The target is a DUF7344 domain-containing protein from Halosimplex.

Target sequence: MSSQKPTTVPVSQLSEADDDLVYSALAVADRRFVLAMLADREGPVHLSSVADALAARKHDGTGSAESTVRSTTTALYHVHAPKLDDAGLARFDREAEEVELAVDAERVRDIVDLPSID

Starting binder: SSYEERIYKRYHKVSKRQFEKFLEFIEILSSNPDEFVNKIHKKYPLSDADKKKLEKILDKFYEAANDEEFEDFLDALAEFLIKLDKKKRRR

This is the structural model for those sequences.
């Protein structure tokens, strides 16, 4: 047992939001995928584009691809985008149905490169 | 958190413990809807009738096209969880 192995990564510098909100937002693989996708783009991305990419990653060949896109879109609009916005990791414009990275892309890549080991 | 506060204001009739469970179920559903009923059943063994009710609630999630229809889904899920907790406590 070594005191030199940290088990958590401080997120206090990633966002001004409360640490619990940031950890909660990052706990779900779908939300981490969305952040990684946004980090590769400049400017706002429409939720339909995010849903298509996320649904394609999740679809395992059972059920319909349309059903997967529909449920992913519902989850993005009502759960994932609002939670990312509350955490200060993304800005969610509900009227435009657009989401944009709200933190430095390099810092997002540090987070998504920290696997479950931590 | 404004997300959790918006939902709590609508569902202030539930206990804090039930509200936390409600949020957990939404996380499961939003991440893996195909496994939702199975994951709930593992935590709370469901009768066949309760499984059918939960399937209908899941259909509301798939079909929600606006804020009002999504809130209808939330109401149905909350009512289901309240009734489920009552059955558990009476045993």

All structures here are computed, and every verdict on binding is a prediction drawn from a modelled interface, not a measurement.

The first mutant combines R6Y, I26A, E27R and F70M. In the starting binder, our parent for now, Arg6 sits near the target's Arg94, Ile26 grazes Val79, Glu27 forms salt bridges with Arg31 and Lys83, and Phe70 packs against Thr74 and His78. The modelled interface deteriorates sharply, and no reliable pose emerges. One likely cause is that the binder's Arg27 brings positive charge to a spot already flanked by positive target side chains.

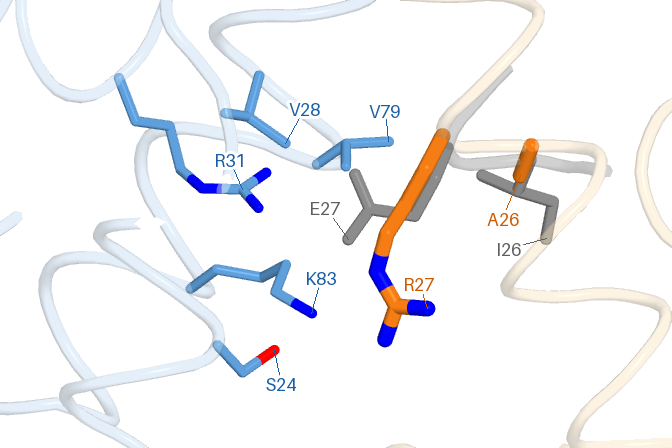
E27R and I26A overlaid on the parent's pose near target Val28, Arg31, Val79 and Lys83, with old side chains gray, new ones orange and target residues blue. The close-ups each come from a single predicted structure, whose polar contacts are dashed; a bond that most other predictions lack is treated as absent in the text.

Next come E27L, N66L and F70D, changing the salt-bridging glutamate, a loop asparagine that brushes the target's His78, and the phenylalanine beside that histidine. This is predicted to diminish binding greatly, with no dependable pose. Leucine cannot form salt bridges and aspartate offers little packing surface, so either could be responsible.

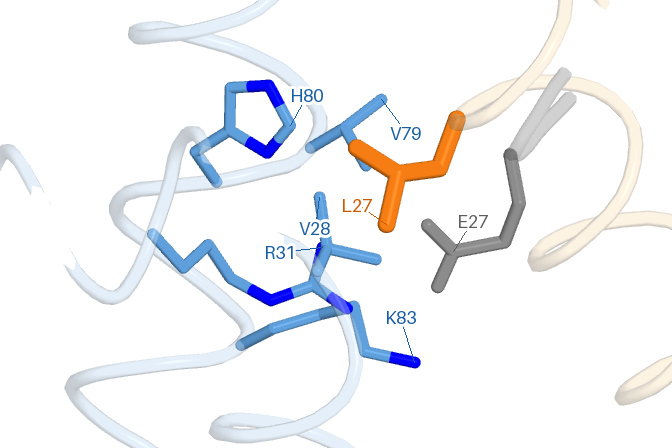
E27L overlaid on the parent's pose beside target Arg31, His80 and Lys83.

F61Q and F70M replace two aromatics: Phe61 in the binder's fourth helix, lying on the target's Ser71, Thr74 and Ala75, and Phe70 in the fifth. The modelled interface deteriorates badly, and the binder cannot be placed with confidence. The rings probably cover this target helix better than flexible side chains can.

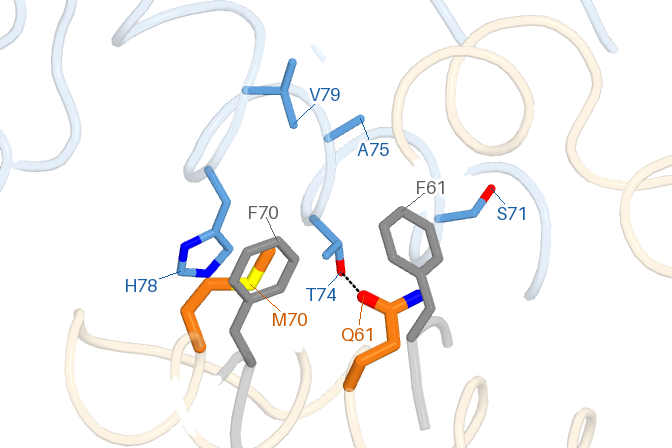
F61Q and F70M with target Ser71, Thr74, Ala75 and His78.

E27K is paired with S31A, both in the binder's second helix. Glu27 pairs with the target's Arg31 and Lys83, while Ser31 hydrogen-bonds through its backbone to the target's Lys58. A steep loss of binding is predicted, without a credible pose. Alanine retains the backbone groups, which makes the charge reversal the likelier culprit.

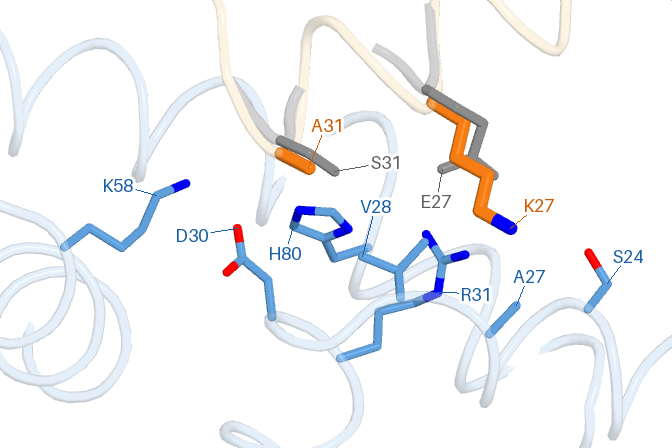
E27K and S31A overlaid on the parent's pose near target Asp30, Arg31 and Lys58.

Another mutant carries Y3E, S30D, P33L and F70Y. Tyr3, in the binder's first helix, rests on the target's Val79, Pro82 and Lys83, with a backbone hydrogen bond to Asp86. Ser30 also touches Val79, Pro33 skims Ser71, and Phe70 contacts Thr74 and His78. The modelled interface deteriorates severely, leaving no trustworthy pose. Putting carboxylates against the nonpolar Val79 is plausibly costly.

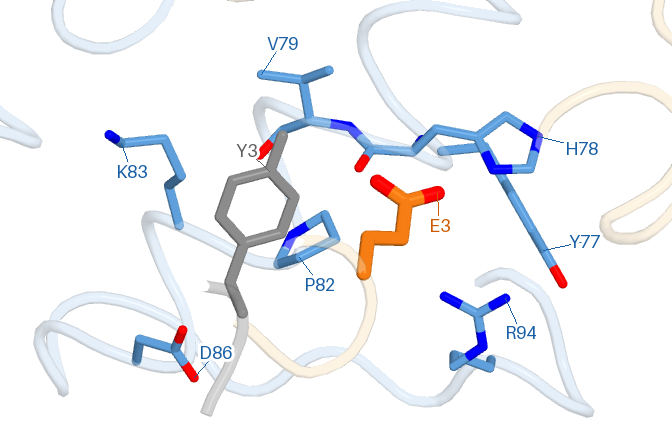
Y3E overlaid on the parent's pose among target Val79, Pro82, Lys83 and Asp86.

With S2N, E27G, P33F and D67N, the residues replaced are Ser2, whose backbone bonds to the target's Asp86, the salt-bridging Glu27, the peripheral Pro33, and Asp67, which pairs with the target's Arg94. The combination is predicted to diminish binding heavily, and the pose is uncertain. It removes the acidic partners of the target's basic residues, and glycine may also loosen the binder's helix.

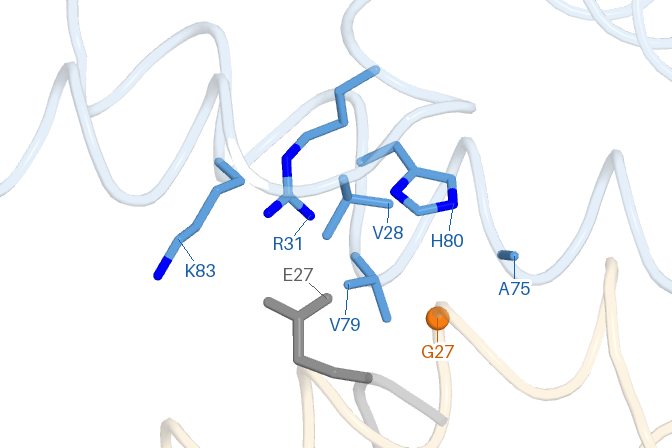
E27G near target Val28, Arg31 and Lys83.

E27K returns alongside Y62R. Besides Glu27's salt bridges, this involves Tyr62, which packs on the target's Ser71 and makes a backbone hydrogen bond to its Arg70. The modelled interface deteriorates, again with no reliable pose. Both new side chains are positive and replace residues that face target arginines, so repulsion is a reasonable guess.

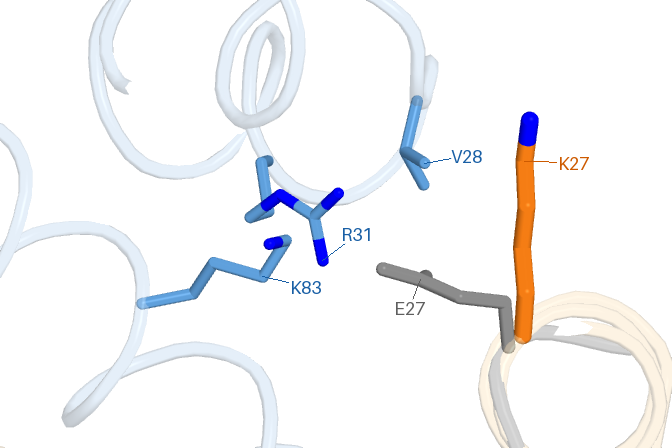
E27K with target Val28, Arg31 and Lys83.

Now take E27D, S30A and A65R. Glu27 reaches the target's Arg31 and Lys83, Ser30 lies on Val79, and the binder's loop residue Ala65 has no steady contact. The modelled interface improves greatly, and this mutant becomes the parent. Asp27 keeps the salt bridges and adds packing on the target's Val28, Ala30 stays on Val79, and Arg65 just reaches His78. The binder's Ile26 now packs on Val79 too, and its Ala64 backbone bonds to His78. A shorter acid and a less polar, helix-friendly alanine may let the helix sit more snugly, though the credit cannot be divided.

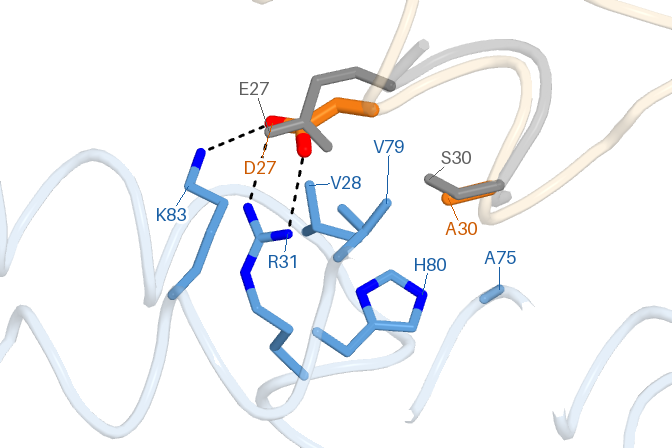
E27D and S30A beside target Val28, Arg31, Val79 and Lys83.

On this parent come R6D, D27Q, A30W and F70Q. Arg6 neighbours the target's Arg94, Asp27 holds the salt bridges, Ala30 touches Val79, and Phe70 now lies on His78 and Val79. The modelled interface deteriorates drastically, with no convincing pose. Any relief of repulsion at Arg94 is presumably outweighed by the lost charge pairing, the missing Phe70 ring or the bulk of tryptophan.

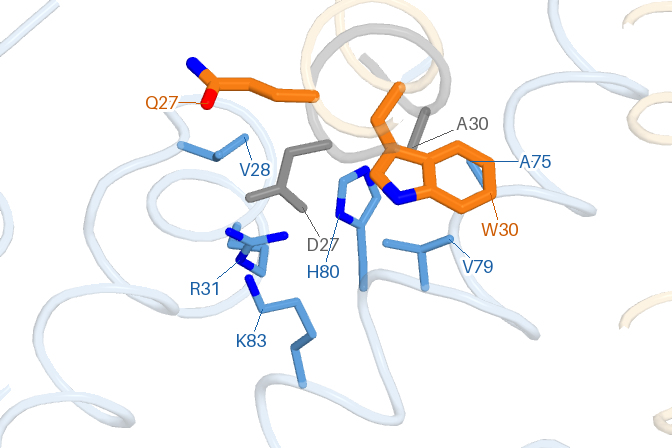
A30W and D27Q overlaid on the parent's pose near target Arg31, Ala75, Val79 and Lys83.

S1N, A30P and Y62Q alter the binder's terminal serine, which touches the target's Leu21 and Asp86, the alanine on Val79, and the tyrosine that packs on Ser71 and now bonds through its backbone to Thr74. They are predicted to diminish binding markedly, and no pose is well supported. Proline lacks the amide hydrogen a helix needs, so it may distort the segment carrying the binder's Asp27.

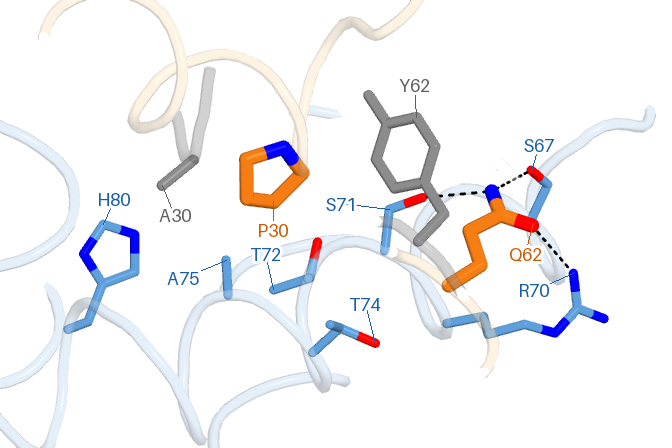
Y62Q and A30P near target Ser71, Thr74, Ala75 and His80.

E35K and N66E change Glu35, a third-helix residue with no steady target contact, and Asn66, which only brushes the target's His78. The pair is predicted to boost binding and is carried forward. Lys35 packs against the target's C-terminal Asp118 and hydrogen-bonds to its backbone. The binder's Glu66 remains marginal, while its Arg65 gains a backbone bond to His78. Lysine probably suits the acidic chain end better than glutamate does.

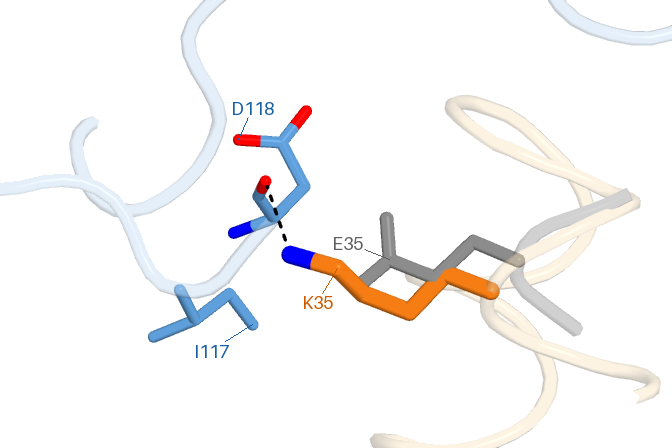
E35K with target Ile117 and Asp118.

The next substitutions are Y3E, D27Q, Y62S and A64T. In the parent, Tyr3 covers the target's Val79, Pro82 and Lys83, Asp27 pairs with Arg31 and Lys83, Tyr62 meets Ser71 and Thr74, and Ala64 bonds to His78. The modelled interface deteriorates substantially. Glu3 finds a salt bridge to the target's Arg94 but gives up the tyrosine's packing, and Gln27 manages only a hydrogen bond to Arg31. Ser62 keeps its contacts, while Thr64 packs on His78 and bonds to Thr74. The new contacts seem a poor trade for those lost at binder positions 3 and 27.

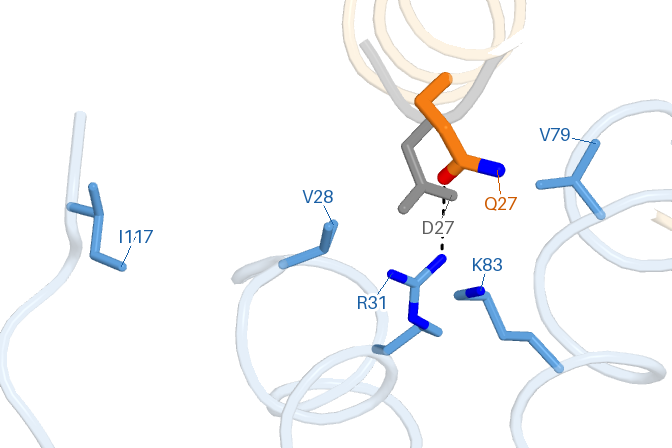
D27Q near target Val28, Arg31 and Lys83.

S1N, Y3I and K35R act on the serine by the target's Leu21 and Asp86, the tyrosine over Val79, Pro82 and Lys83, and the lysine at Asp118. A large drop in binding is predicted. Ile3 retains only Lys83, Asn1 drifts toward Arg94, and Arg35 has no steady partner. The binder's Ser2 also loses its backbone bond to Asp86. Hydrophobicity alone may not replace a broad ring, and arginine does not reproduce the lysine's contact here.

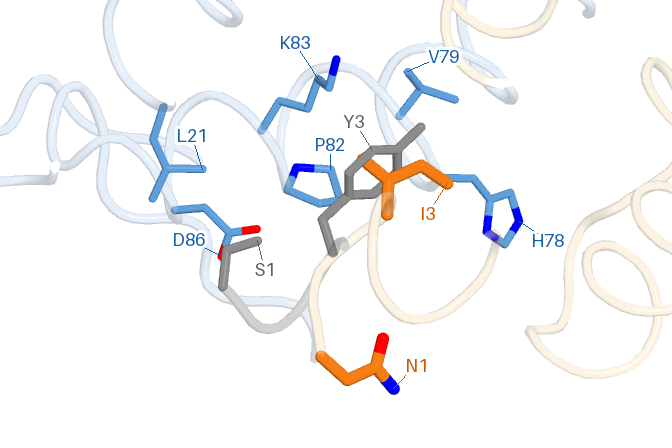
Y3I and S1N near target Leu21, Val79, Pro82, Lys83 and Asp86.

Consider R65M with F70V. The binder's Arg65 bonds through its backbone to the target's His78 but sits near the target's Arg70, while Phe70 spans His78 and Val79. The modelled interface deteriorates strongly. Val70 reaches only His78, Met65 hardly touches it, and the backbone bonds from the binder's Tyr62 and Ala64 disappear. Valine is probably too short, and the neighbouring loop may shift as well.

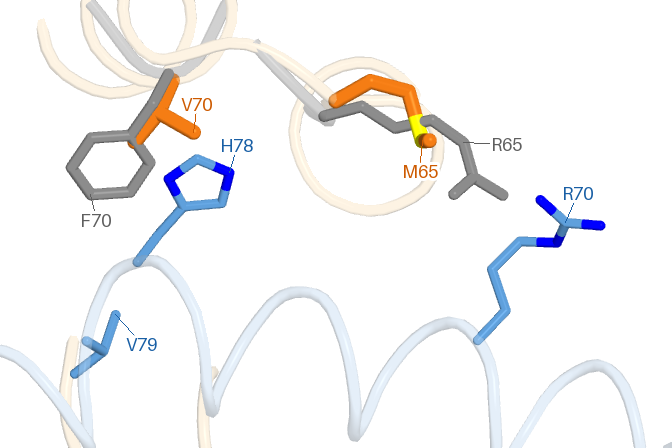
F70V and R65M with target Arg70, His78 and Val79.

E4R, A30T, A64Y and R65Q replace Glu4, which skims the target's Leu21 and Asp86, Ala30 on Val79, and the loop residues bonded to His78. This set is predicted to diminish binding considerably. Arg4 stays marginal, Thr30 adds contacts with the target's Lys58 and Ala75, Tyr64 bonds to Glu97 instead of His78, and Gln65 keeps its backbone bond. The binder's Lys35 and Tyr62 lose hydrogen bonds, hinting that bulkier residues displace it, but the contacts do not clearly explain so large a loss.

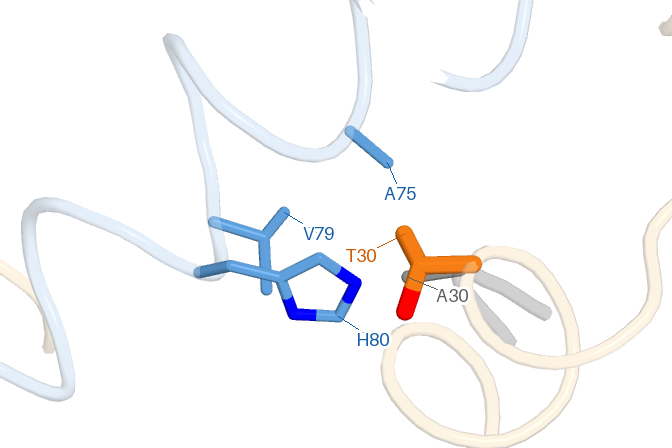
A30T beside target Ala75, Val79 and His80.

Then come E4K, I26F, Y62N and R65E. Glu4 is peripheral, Ile26 packs on the target's Val79, Tyr62 meets Ser71 and Thr74, and Arg65 bonds to His78. Here the modelled interface deteriorates by a wide margin. Phe26 makes no steady contact, Lys4, Asn62 and Glu65 merely graze the target, and the binder's Phe70 slips off Val79. Thinner packing around that valine is a likely contributor.

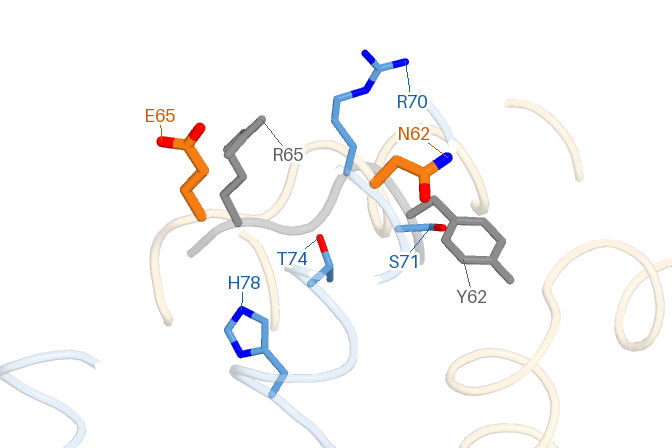
Y62N and R65E near target Arg70, Ser71, Thr74 and His78.

S2K and R6H change the serine hydrogen-bonded to the target's Asp86 and the arginine near its Arg94. The mutant is predicted to diminish binding. His6 has no steady contact, while Lys2 leaves Asp86 and lies against Arg94. The charge repulsion seems simply to have moved, with a contact lost along the way.

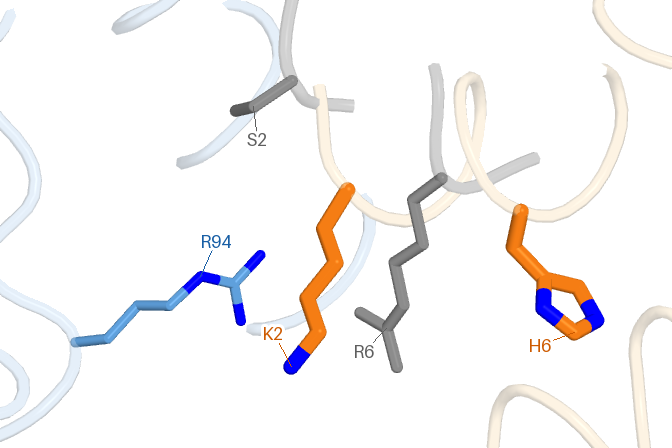
S2K and R6H near target Arg94, with the parent overlaid on the new pose.

S2T, E20R, Y62F and E68K combine conservative changes to Ser2, at the target's Asp86, and Tyr62, at Ser71 and Thr74, with charge reversals at glutamates that have no steady target contact. The modelled interface improves, giving a new parent. Thr2 packs on Asp86 without the serine's hydrogen bonds, and Phe62 keeps the tyrosine's contacts, so that hydroxyl looks dispensable. Arg20 and Lys68 stay off the interface. The binder's Ser31 gains packing on the target's Asp30, Lys35 moves its hydrogen bond to the Ile117 backbone, and Ser1 loses its packing. These contacts do not single out a cause for the gain.

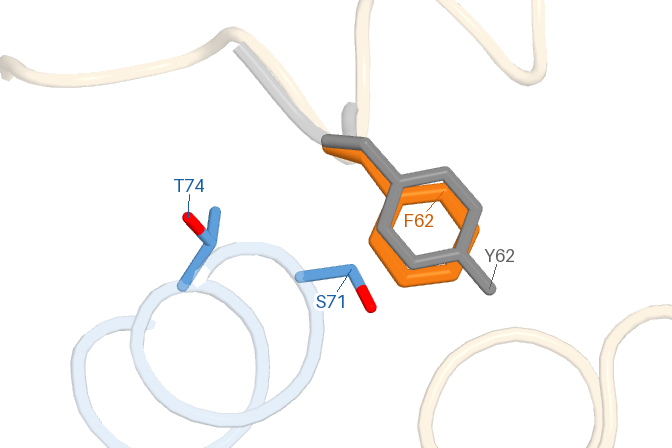
Y62F with target Ser71 and Thr74.

E4Y, H12P and F70E replace Glu4, which brushes the target's Leu21, Ser24 and Lys83, the non-contacting loop residue His12, and Phe70 on His78 and Val79. The modelled interface deteriorates sharply, and no dependable pose remains. Putting a charge where the ring packed is the likeliest problem, though proline could also disturb the fold.

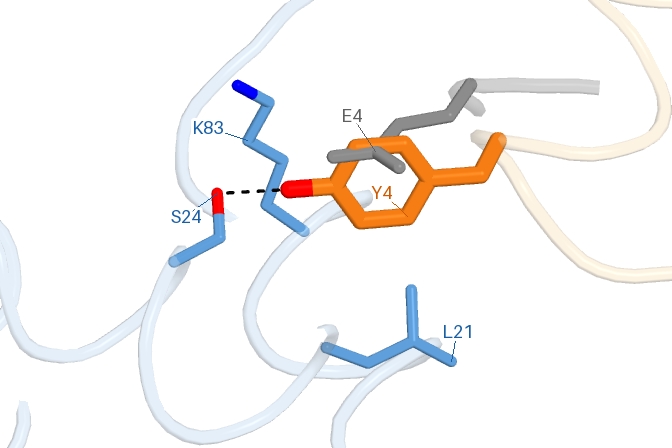
E4Y near target Leu21, Ser24 and Lys83.

The best design overall carries S2T, E20R, E27D, S30A, E35K, Y62F, A65R, N66E and E68K. Its interface is modelled with confidence, and it is predicted to bind far better than the starting binder.

Final binder: STYEERIYKRYHKVSKRQFRKFLEFIDILASNPDKFVNKIHKKYPLSDADKKKLEKILDKFFEAREDKEFEDFLDALAEFLIKLDKKKRRR

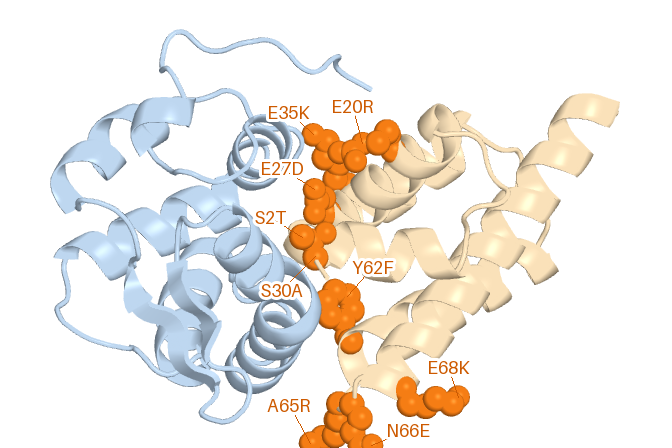
The final complex, with the target pale blue, the binder pale orange and side chains that differ from the start as orange spheres.

Since every mutant changes several residues, the lessons for single positions are inferences. The predictions favor aromatic cover over the target's surface from Ser71 to Lys83: tyrosine at binder position 3, phenylalanine at 61 and 70, and a ring at 62. They favor an acid at 27, with aspartate in the best design, facing the target's Arg31 and Lys83, and a small alanine at 30 against Val79. Around the edges, the best design has Asp67 paired with the target's Arg94, Lys35 at its C-terminus, Thr2 against Asp86, and Ala64 bonding through its backbone to His78.

The predictions disfavor neutral or positive residues at binder position 27, bulk, charge or proline at 30, and lysine at 2 beside the target's Arg94. Avoid trading away the rings as well: every mutant that replaces Tyr3 or Phe70 is predicted to bind much more weakly, even when it picks up new polar contacts.